Mutational design of a nanobody against a streptococcal DUF1722 protein

The target is a DUF1722 domain-containing protein from Streptococcus, possibly a single domain of it: MVEKSIKKQAEELWARYKYEVLSQSPKIYLEIRQYLKSDVVDLSEVHRLIEQARGMEENRQYVYTAMQHMWGYFKKVARPEEKRDFLFRLEQYAAGSVDKGTLIKALQDLLKHYPNTYLSNTSILKEDDE

The starting binder is a 121-residue nanobody: DVQLQESGGGSVQAGGSLTLSCTASGLTGIPLSSGWYRQAPGKERELIATIYRLGTITYKDSVQGRFIITRDNTGDNTKSTVTLQMNRLKPEDTAVYYCNTNEPDTLKETWGQGTRVTVSS

In silico complex, binder last:
Amino acid sequence: MVEKSIKKQAEELWARYKYEVLSQSPKIYLEIRQYLKSDVVDLSEVHRLIEQARGMEENRQYVYTAMQHMWGYFKKVARPEEKRDFLFRLEQYAAGSVDKGTLIKALQDLLKHYPNTYLSNTSILKEDDE
Amino acid sequence: DVQLQESGGGSVQAGGSLTLSCTASGLTGIPLSSGWYRQAPGKERELIATIYRLGTITYKDSVQGRFIITRDNTGDNTKSTVTLQMNRLKPEDTAVYYCNTNEPDTLKETWGQGTRVTVSS
């Protein structure tokens, strides 16, 4: 058996939460990335930074950025109509016509049609009520 | 790397106008968004105007109708100038104004250094 180091556990925690953090705070996103460059890390510090970002008030600019980056996983496989629909929803979100949940739902639907192991495990898309 | 240069701050009497400019260089494409924030003494930084890549523009209610954000990109999209035309300025518009830019490919947010605007009665 191979013992999983604290660093490895922290990197796995980070991989799960990185897009949720990015959607709340690009500053904290970069802070965690820099922290994880160390050989020795404290798992509770990564948790603290994630929770700090999760407690922040919604910023439409940051949400828009994170959603577009997750959309990047689908750009090469999505049909033209799916691309048009997602980009339209992004602009609706920017204008205040739809909420963040609309974008999350759109990405979840894309993930059903075009499975991606990395995105299947990301926290921002896993808040499934069912 | 993206670098931002802000200019156009200064002092003006109430009712006057100022134009702020923010030039981003080193871009790899049209930013996902560019925004203007401001921070008055003793207050938190607040987002007041945003222009998104596909052209959507939003304003905070307190500046709607008085401030105009525009964007001009070079043809190769390596530079972008975002301008905030501030009209009918009020003393409550006094703040340090910051621009920011969110790049499409790097997950990188870049901030300007801030430019001071003072509006006297």

The site is a helical surface comprising target residues L22, P26, Y29, L30, R60, Q61, Y62, Y64, T65, Q68, H69, E91, A94 and A95. Numbering is sequential along each chain and follows no antibody scheme. All structures here are computer models, and all outcomes are predicted rather than measured. Each mutant is made from the best design so far, the incumbent, and compared with it. Mutations are always in the binder, and the residues they contact belong to the target.

1. Y52V replaces a CDR2 tyrosine with a small, branched side chain. The starting binder has no reliable pose, so Y52 has no assignable contacts. Engineered into the incumbent, the mutation loosens predicted binding. The mutant also lacks a reliable pose, leaving no contacts to explain the loss.

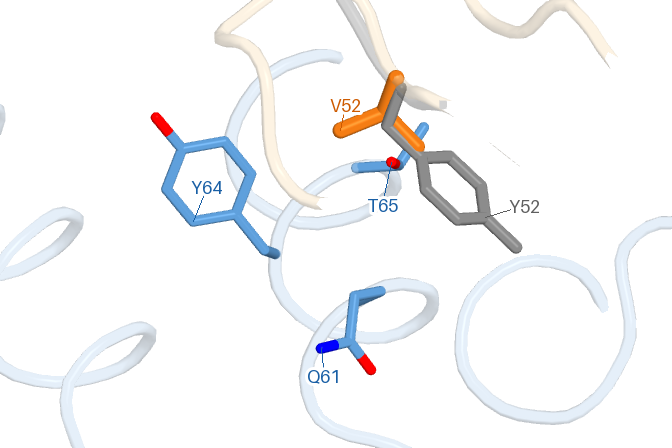
Y52V near target Q61, Y64 and T65, with the old side chain gray, the new one orange and target residues blue. In every panel, a dashed line is a polar contact in that particular model; the discussion ignores those that don't recur across predictions.

2. S33G removes the side chain of a CDR1 serine, whose partners are likewise unknown. The predicted direction of binding is downward, and the pose stays uncertain. Glycine may make the loop more flexible, but no contacts support that explanation.

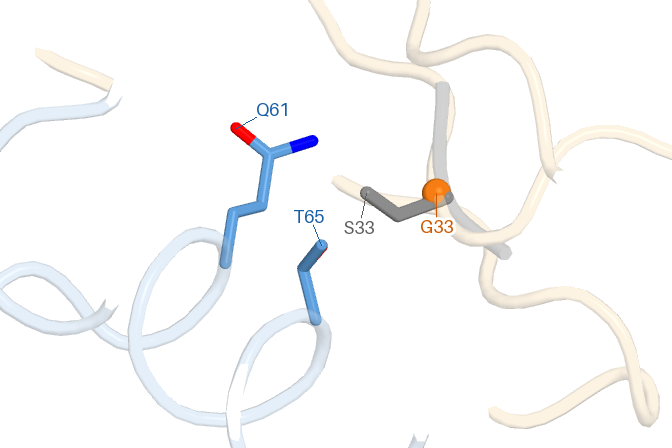
S33G near target Q61 and T65.

3. G35D puts an acid in place of a CDR1 glycine with no established contacts. Given this mutation, predicted binding drops. Again no dependable complex emerges to show why, and the starting design remains the incumbent.

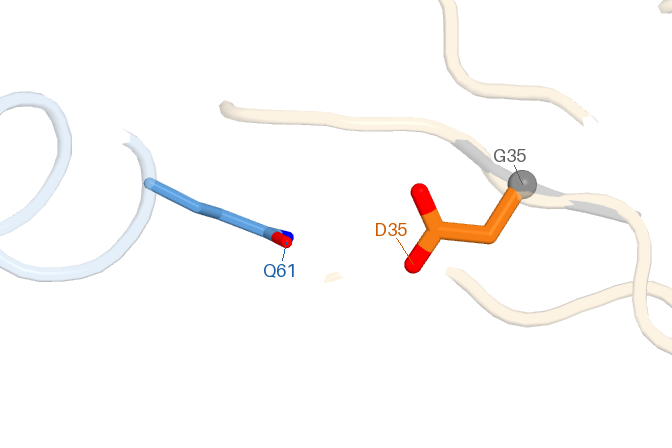
G35D near target Q61.

4. Y52F removes only the hydroxyl from the still unplaced Y52. Under this mutation, predicted affinity goes up sharply. A defined pose appears, with F52 lying against target R60, Y64 and A94. The arginine's hydrocarbon stem, the tyrosine ring and the alanine methyl probably favor a nonpolar ring: a hydroxyl would be costly to bury, and valine may be too short. F52 is carried forward.

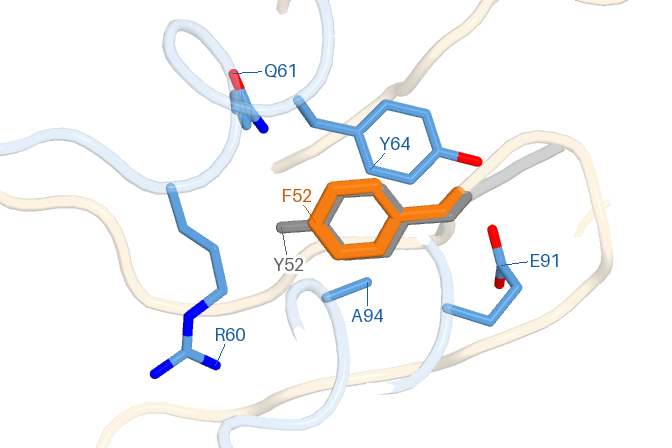
Y52F with target R60, Q61, Y64, E91 and A94.

5. S33D, F52L and L54Y are made together. In the incumbent, S33 touches target Q61, F52 meets R60, Y64 and A94, and L54 rests on E91. The combination is predicted to be strongly affinity-reducing, and the defined pose disappears. Losing the ring at 52 is a plausible cause, though the three effects cannot be separated.

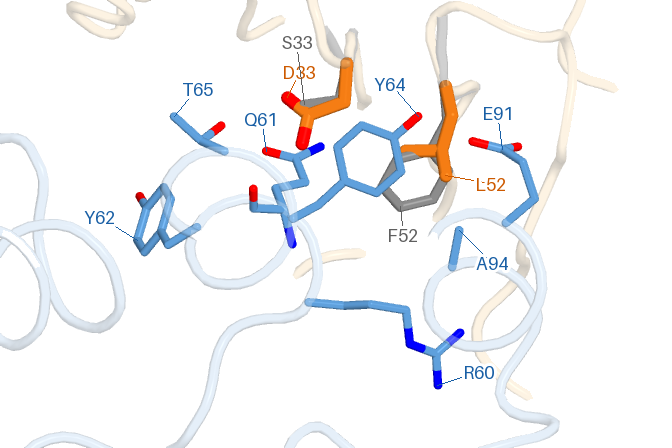
F52L and S33D on the incumbent's pose, with target R60, Q61, Y62, Y64, T65, E91 and A94.

6. L54Y, T58I and N102D alter CDR2 and CDR3. Beforehand, L54 contacts target E91, T58 contacts R60 and A95, and N102 hydrogen-bonds to Q61. If these mutations are made, predicted binding goes down. The binder docks differently, with Y54 on target Q61 and Y64, I58 on P26 and K27, and D102 in a salt bridge with R33. These new contacts apparently fail to repay the loss of the earlier arrangement.

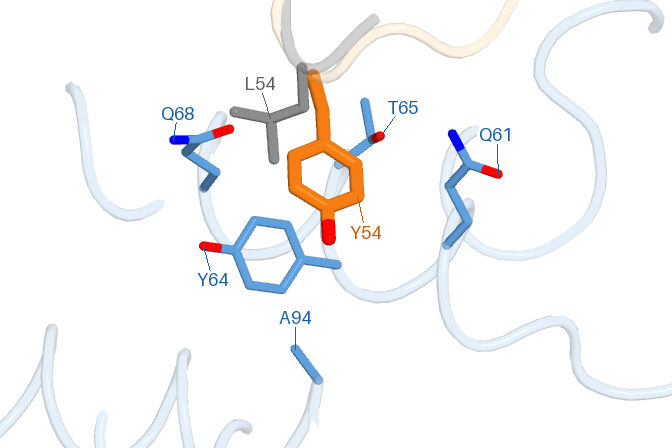
L54Y with target Q61, Y64, T65, Q68 and A94.

7. L54H, L107Q and E109K change three contact residues. L54 lies on target E91, L107 sits against L22 and Y29, and E109 both touches and hydrogen-bonds to Y62. Introduced into the incumbent, they greatly loosen predicted binding, and no reliable pose remains. A polar amide may suit the hydrophobic patch poorly, and lysine cannot accept a hydrogen bond as glutamate does, but neither effect is isolated.

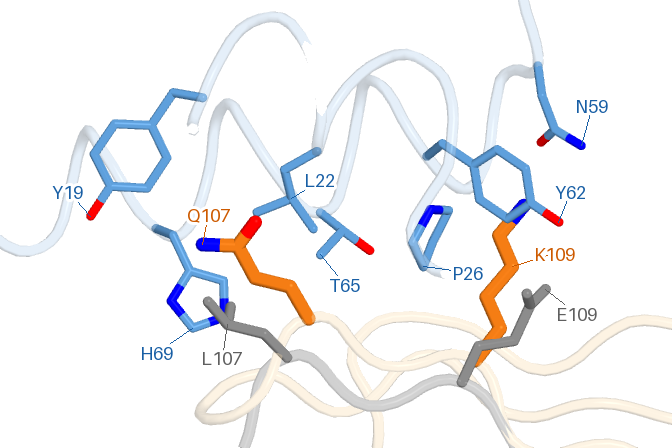
L107Q and E109K on the incumbent's pose, with target Y19, L22, P26, N59, Y62, T65 and H69.

8. D105Y replaces a CDR3 aspartate that has no persistent contact with the target. Predicted binding moves steeply upward. Y105 has no persistent contact either, so the interface does not explain the gain. An effect on loop shape or overall charge is possible. Y105 joins F52 in the incumbent.

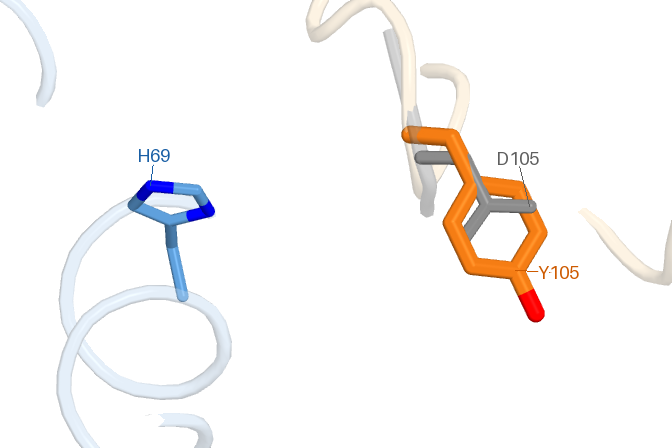
D105Y near target H69.

9. S34T, G55R and T58Q each enlarge a residue. S34 grazes target Q61 and G55 grazes E91, while T58 lies against R60 and hydrogen-bonds to the backbone of A94. Given these mutations, predicted binding drops sharply, and the pose becomes uncertain. Crowding or loss of the threonine's hydrogen bond could be responsible.

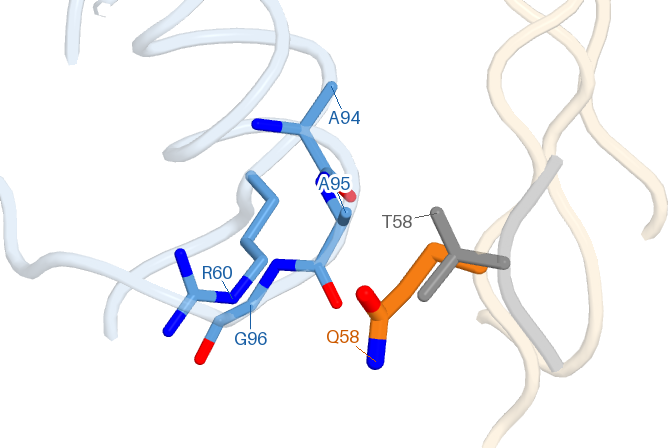
T58Q with target R60, A94, A95 and G96.

10. L54G removes the side chain that rests on target E91. Under this mutation, predicted affinity goes far down. The G54 backbone now hydrogen-bonds to target Y64 and E91, binder S33 gains a hydrogen bond to Q61, and F52 also reaches Q61. However, framework residues Y37 and L47 no longer pack against Q61, and Y37 loses its hydrogen bond to target N59. In this background, the new bonds seem not to compensate for the lost contacts.

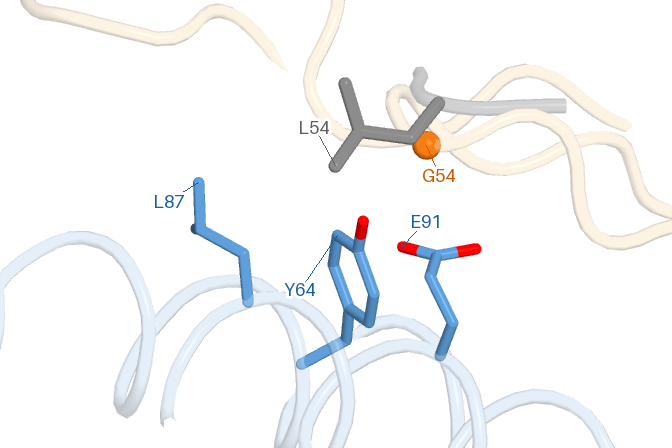
L54G with target Y64, L87 and E91.

11. E109D shortens, by one methylene, the acid that touches and hydrogen-bonds to target Y62. The mutation is predicted to be strongly affinity-reducing. D109 keeps both interactions and adds contact with target P26, while binder S33 gains a hydrogen bond to Q61. Yet Q61 loses its packing with binder Y37 and L47 and its hydrogen bond with T50. The shorter acid may hold Y62 only by pulling the rest of the interface out of alignment.

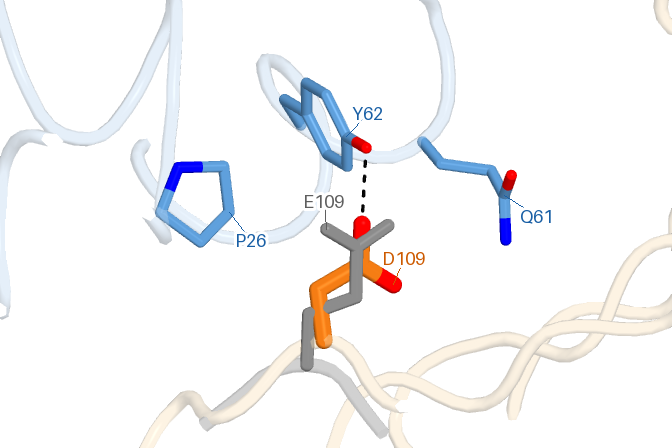
E109D with target P26, Q61 and Y62.

12. L32Y, S33F and L54G add two rings to CDR1 and remove a CDR2 side chain. L32 lies across target Y64, T65 and Q68, S33 touches Q61, and L54 rests on E91. If all three are made, predicted binding goes up. Y32 keeps the leucine's partners, F33 spans Q61 and Y62, the G54 backbone hydrogen-bonds to Y64, and F52 reaches Q61. The framework contacts lost in mutant 10 are lost here too. Since L54G alone was harmful, the CDR1 pair evidently changes the balance, perhaps by supplying replacement packing around Q61. All three mutations are carried forward.

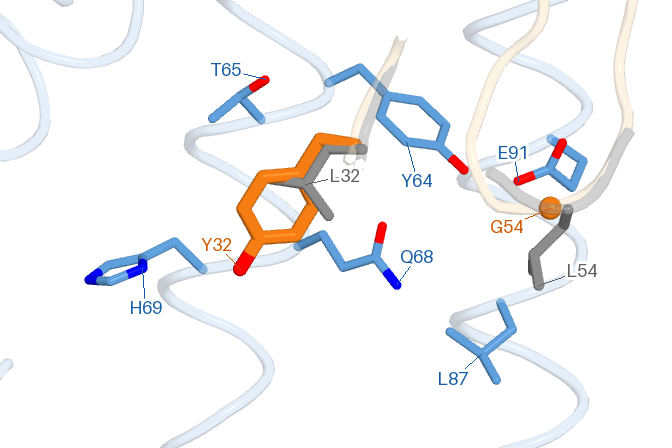
L32Y and L54G with target Y64, T65, Q68, H69, L87 and E91.

13. T50H, F52R and T56H all lie in CDR2. T50 touches and hydrogen-bonds to target Q61, and F52 contacts R60, Q61, Y64 and A94. T56 lies on A94 and A95 and hydrogen-bonds to E91 through both backbone and side chain. Built into the incumbent, the mutations greatly loosen predicted binding and leave no dependable pose. R52 would bring positive charge beside target R60, and the histidines may not fit where threonines did. Any of these could contribute.

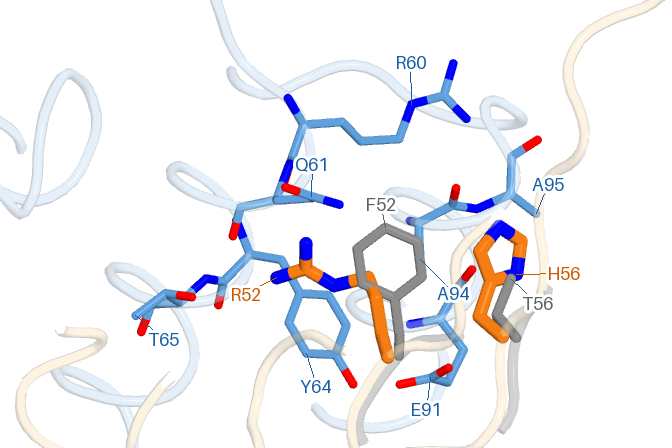
F52R and T56H on the incumbent's pose, with target R60, Q61, Y64, T65, E91, A94 and A95.

14. F33W, G55Y and E109D are combined. F33 spans target Q61 and Y62, G55 only brushes E91, and E109 lies against Y62 and hydrogen-bonds to it. Predicted binding moves steeply downward. The pose shifts: W33 retains only Q61, Y55 finds no lasting partner, and D109 forms a salt bridge with target R33. Both substitutions beside Y62 thus give up that contact. E109D was harmful alone in an earlier incumbent, so the larger rings need not be to blame.

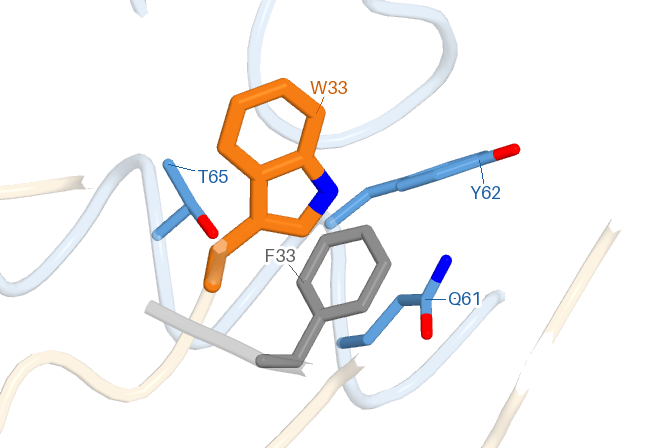
F33W with target Q61, Y62 and T65.

15. F33D puts an acid in place of the ring covering target Q61 and Y62. Given this mutation, predicted binding drops sharply. The binder adopts another pose, in which its D33 forms a salt bridge with the target's R33. A small, charged side chain probably cannot replace the ring's broad packing, and the salt bridge does not make up the difference.

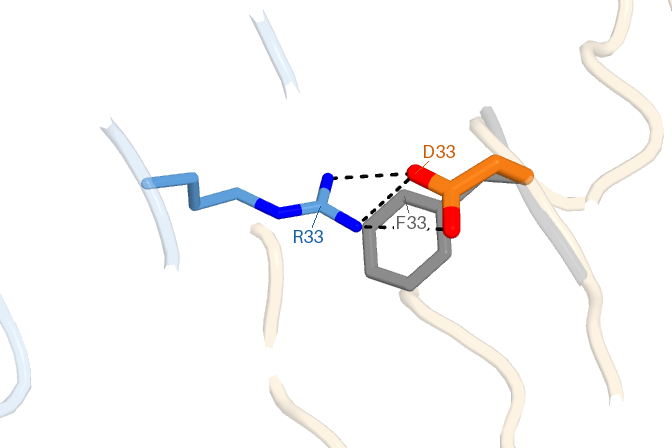
F33D with target R33.

16. Y32S shrinks the residue lying across target Y64, T65 and Q68. Under this mutation, predicted affinity holds about steady. S32 still touches Y64 and T65 and now hydrogen-bonds to Q68, which may offset the loss of the ring. This suggests that F33 matters more than Y32 in mutant 12, although S33F is never tested alone. The incumbent keeps Y32.

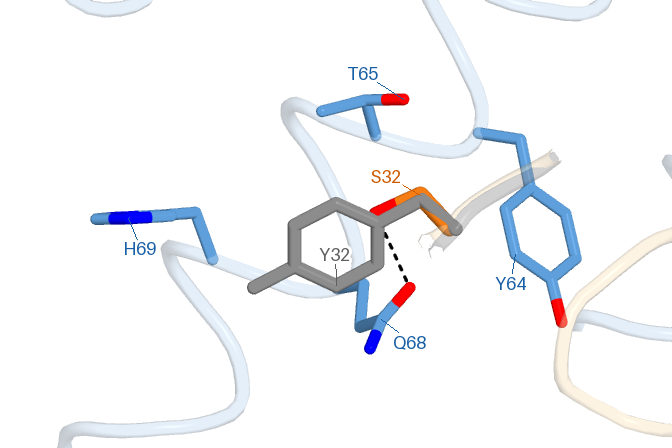
Y32S with target Y64, T65, Q68 and H69.

The best design is mutant 12, carrying L32Y, S33F, Y52F, L54G and D105Y. Its modelled interface is well defined, and its predicted binding is far better than that of the starting binder: DVQLQESGGGSVQAGGSLTLSCTASGLTGIPYFSGWYRQAPGKERELIATIFRGGTITYKDSVQGRFIITRDNTGDNTKSTVTLQMNRLKPEDTAVYYCNTNEPYTLKETWGQGTRVTVSS

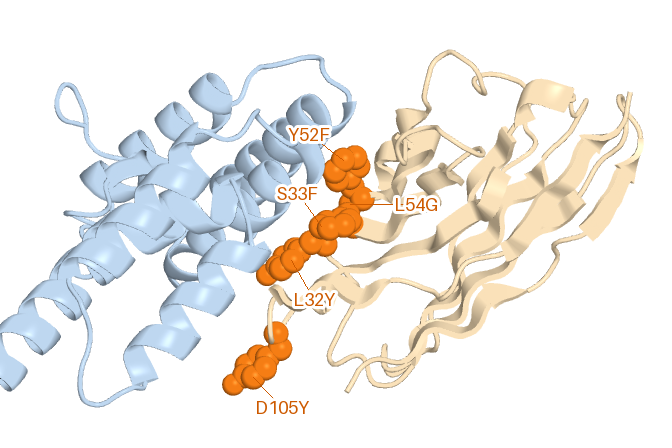
The final complex, with the target pale blue, the binder pale orange and side chains that differ from the start as orange spheres.

The predictions favor a binder that gathers around target Q61, Y62 and Y64 with two nonpolar aromatic rings. Binder F52 covers R60, Q61, Y64 and A94, and F33 covers Q61 and Y62. Hydrogen bonds surround this core, from binder Y37 and T50 to Q61, from T56 to E91, and from E109 to Y62, where glutamate is preferred to the shorter aspartate. Binder R53 adds packing against Y64, T56 against A94 and A95, and L107 supplies a hydrophobic side chain for L22 and Y29. These supporting residues, apart from E109, are not tested individually.

Binder position 32 accepts either tyrosine or serine. Glycine at 54 is favored only alongside the CDR1 mutations, and tyrosine at 105 is favored for reasons the contacts do not reveal. The predictions argue against tyrosine or valine at 52, an acid at 33 and shortening E109. They also discourage trading the established pose for a salt bridge to target R33, since every mutant that forms one is predicted to bind more weakly.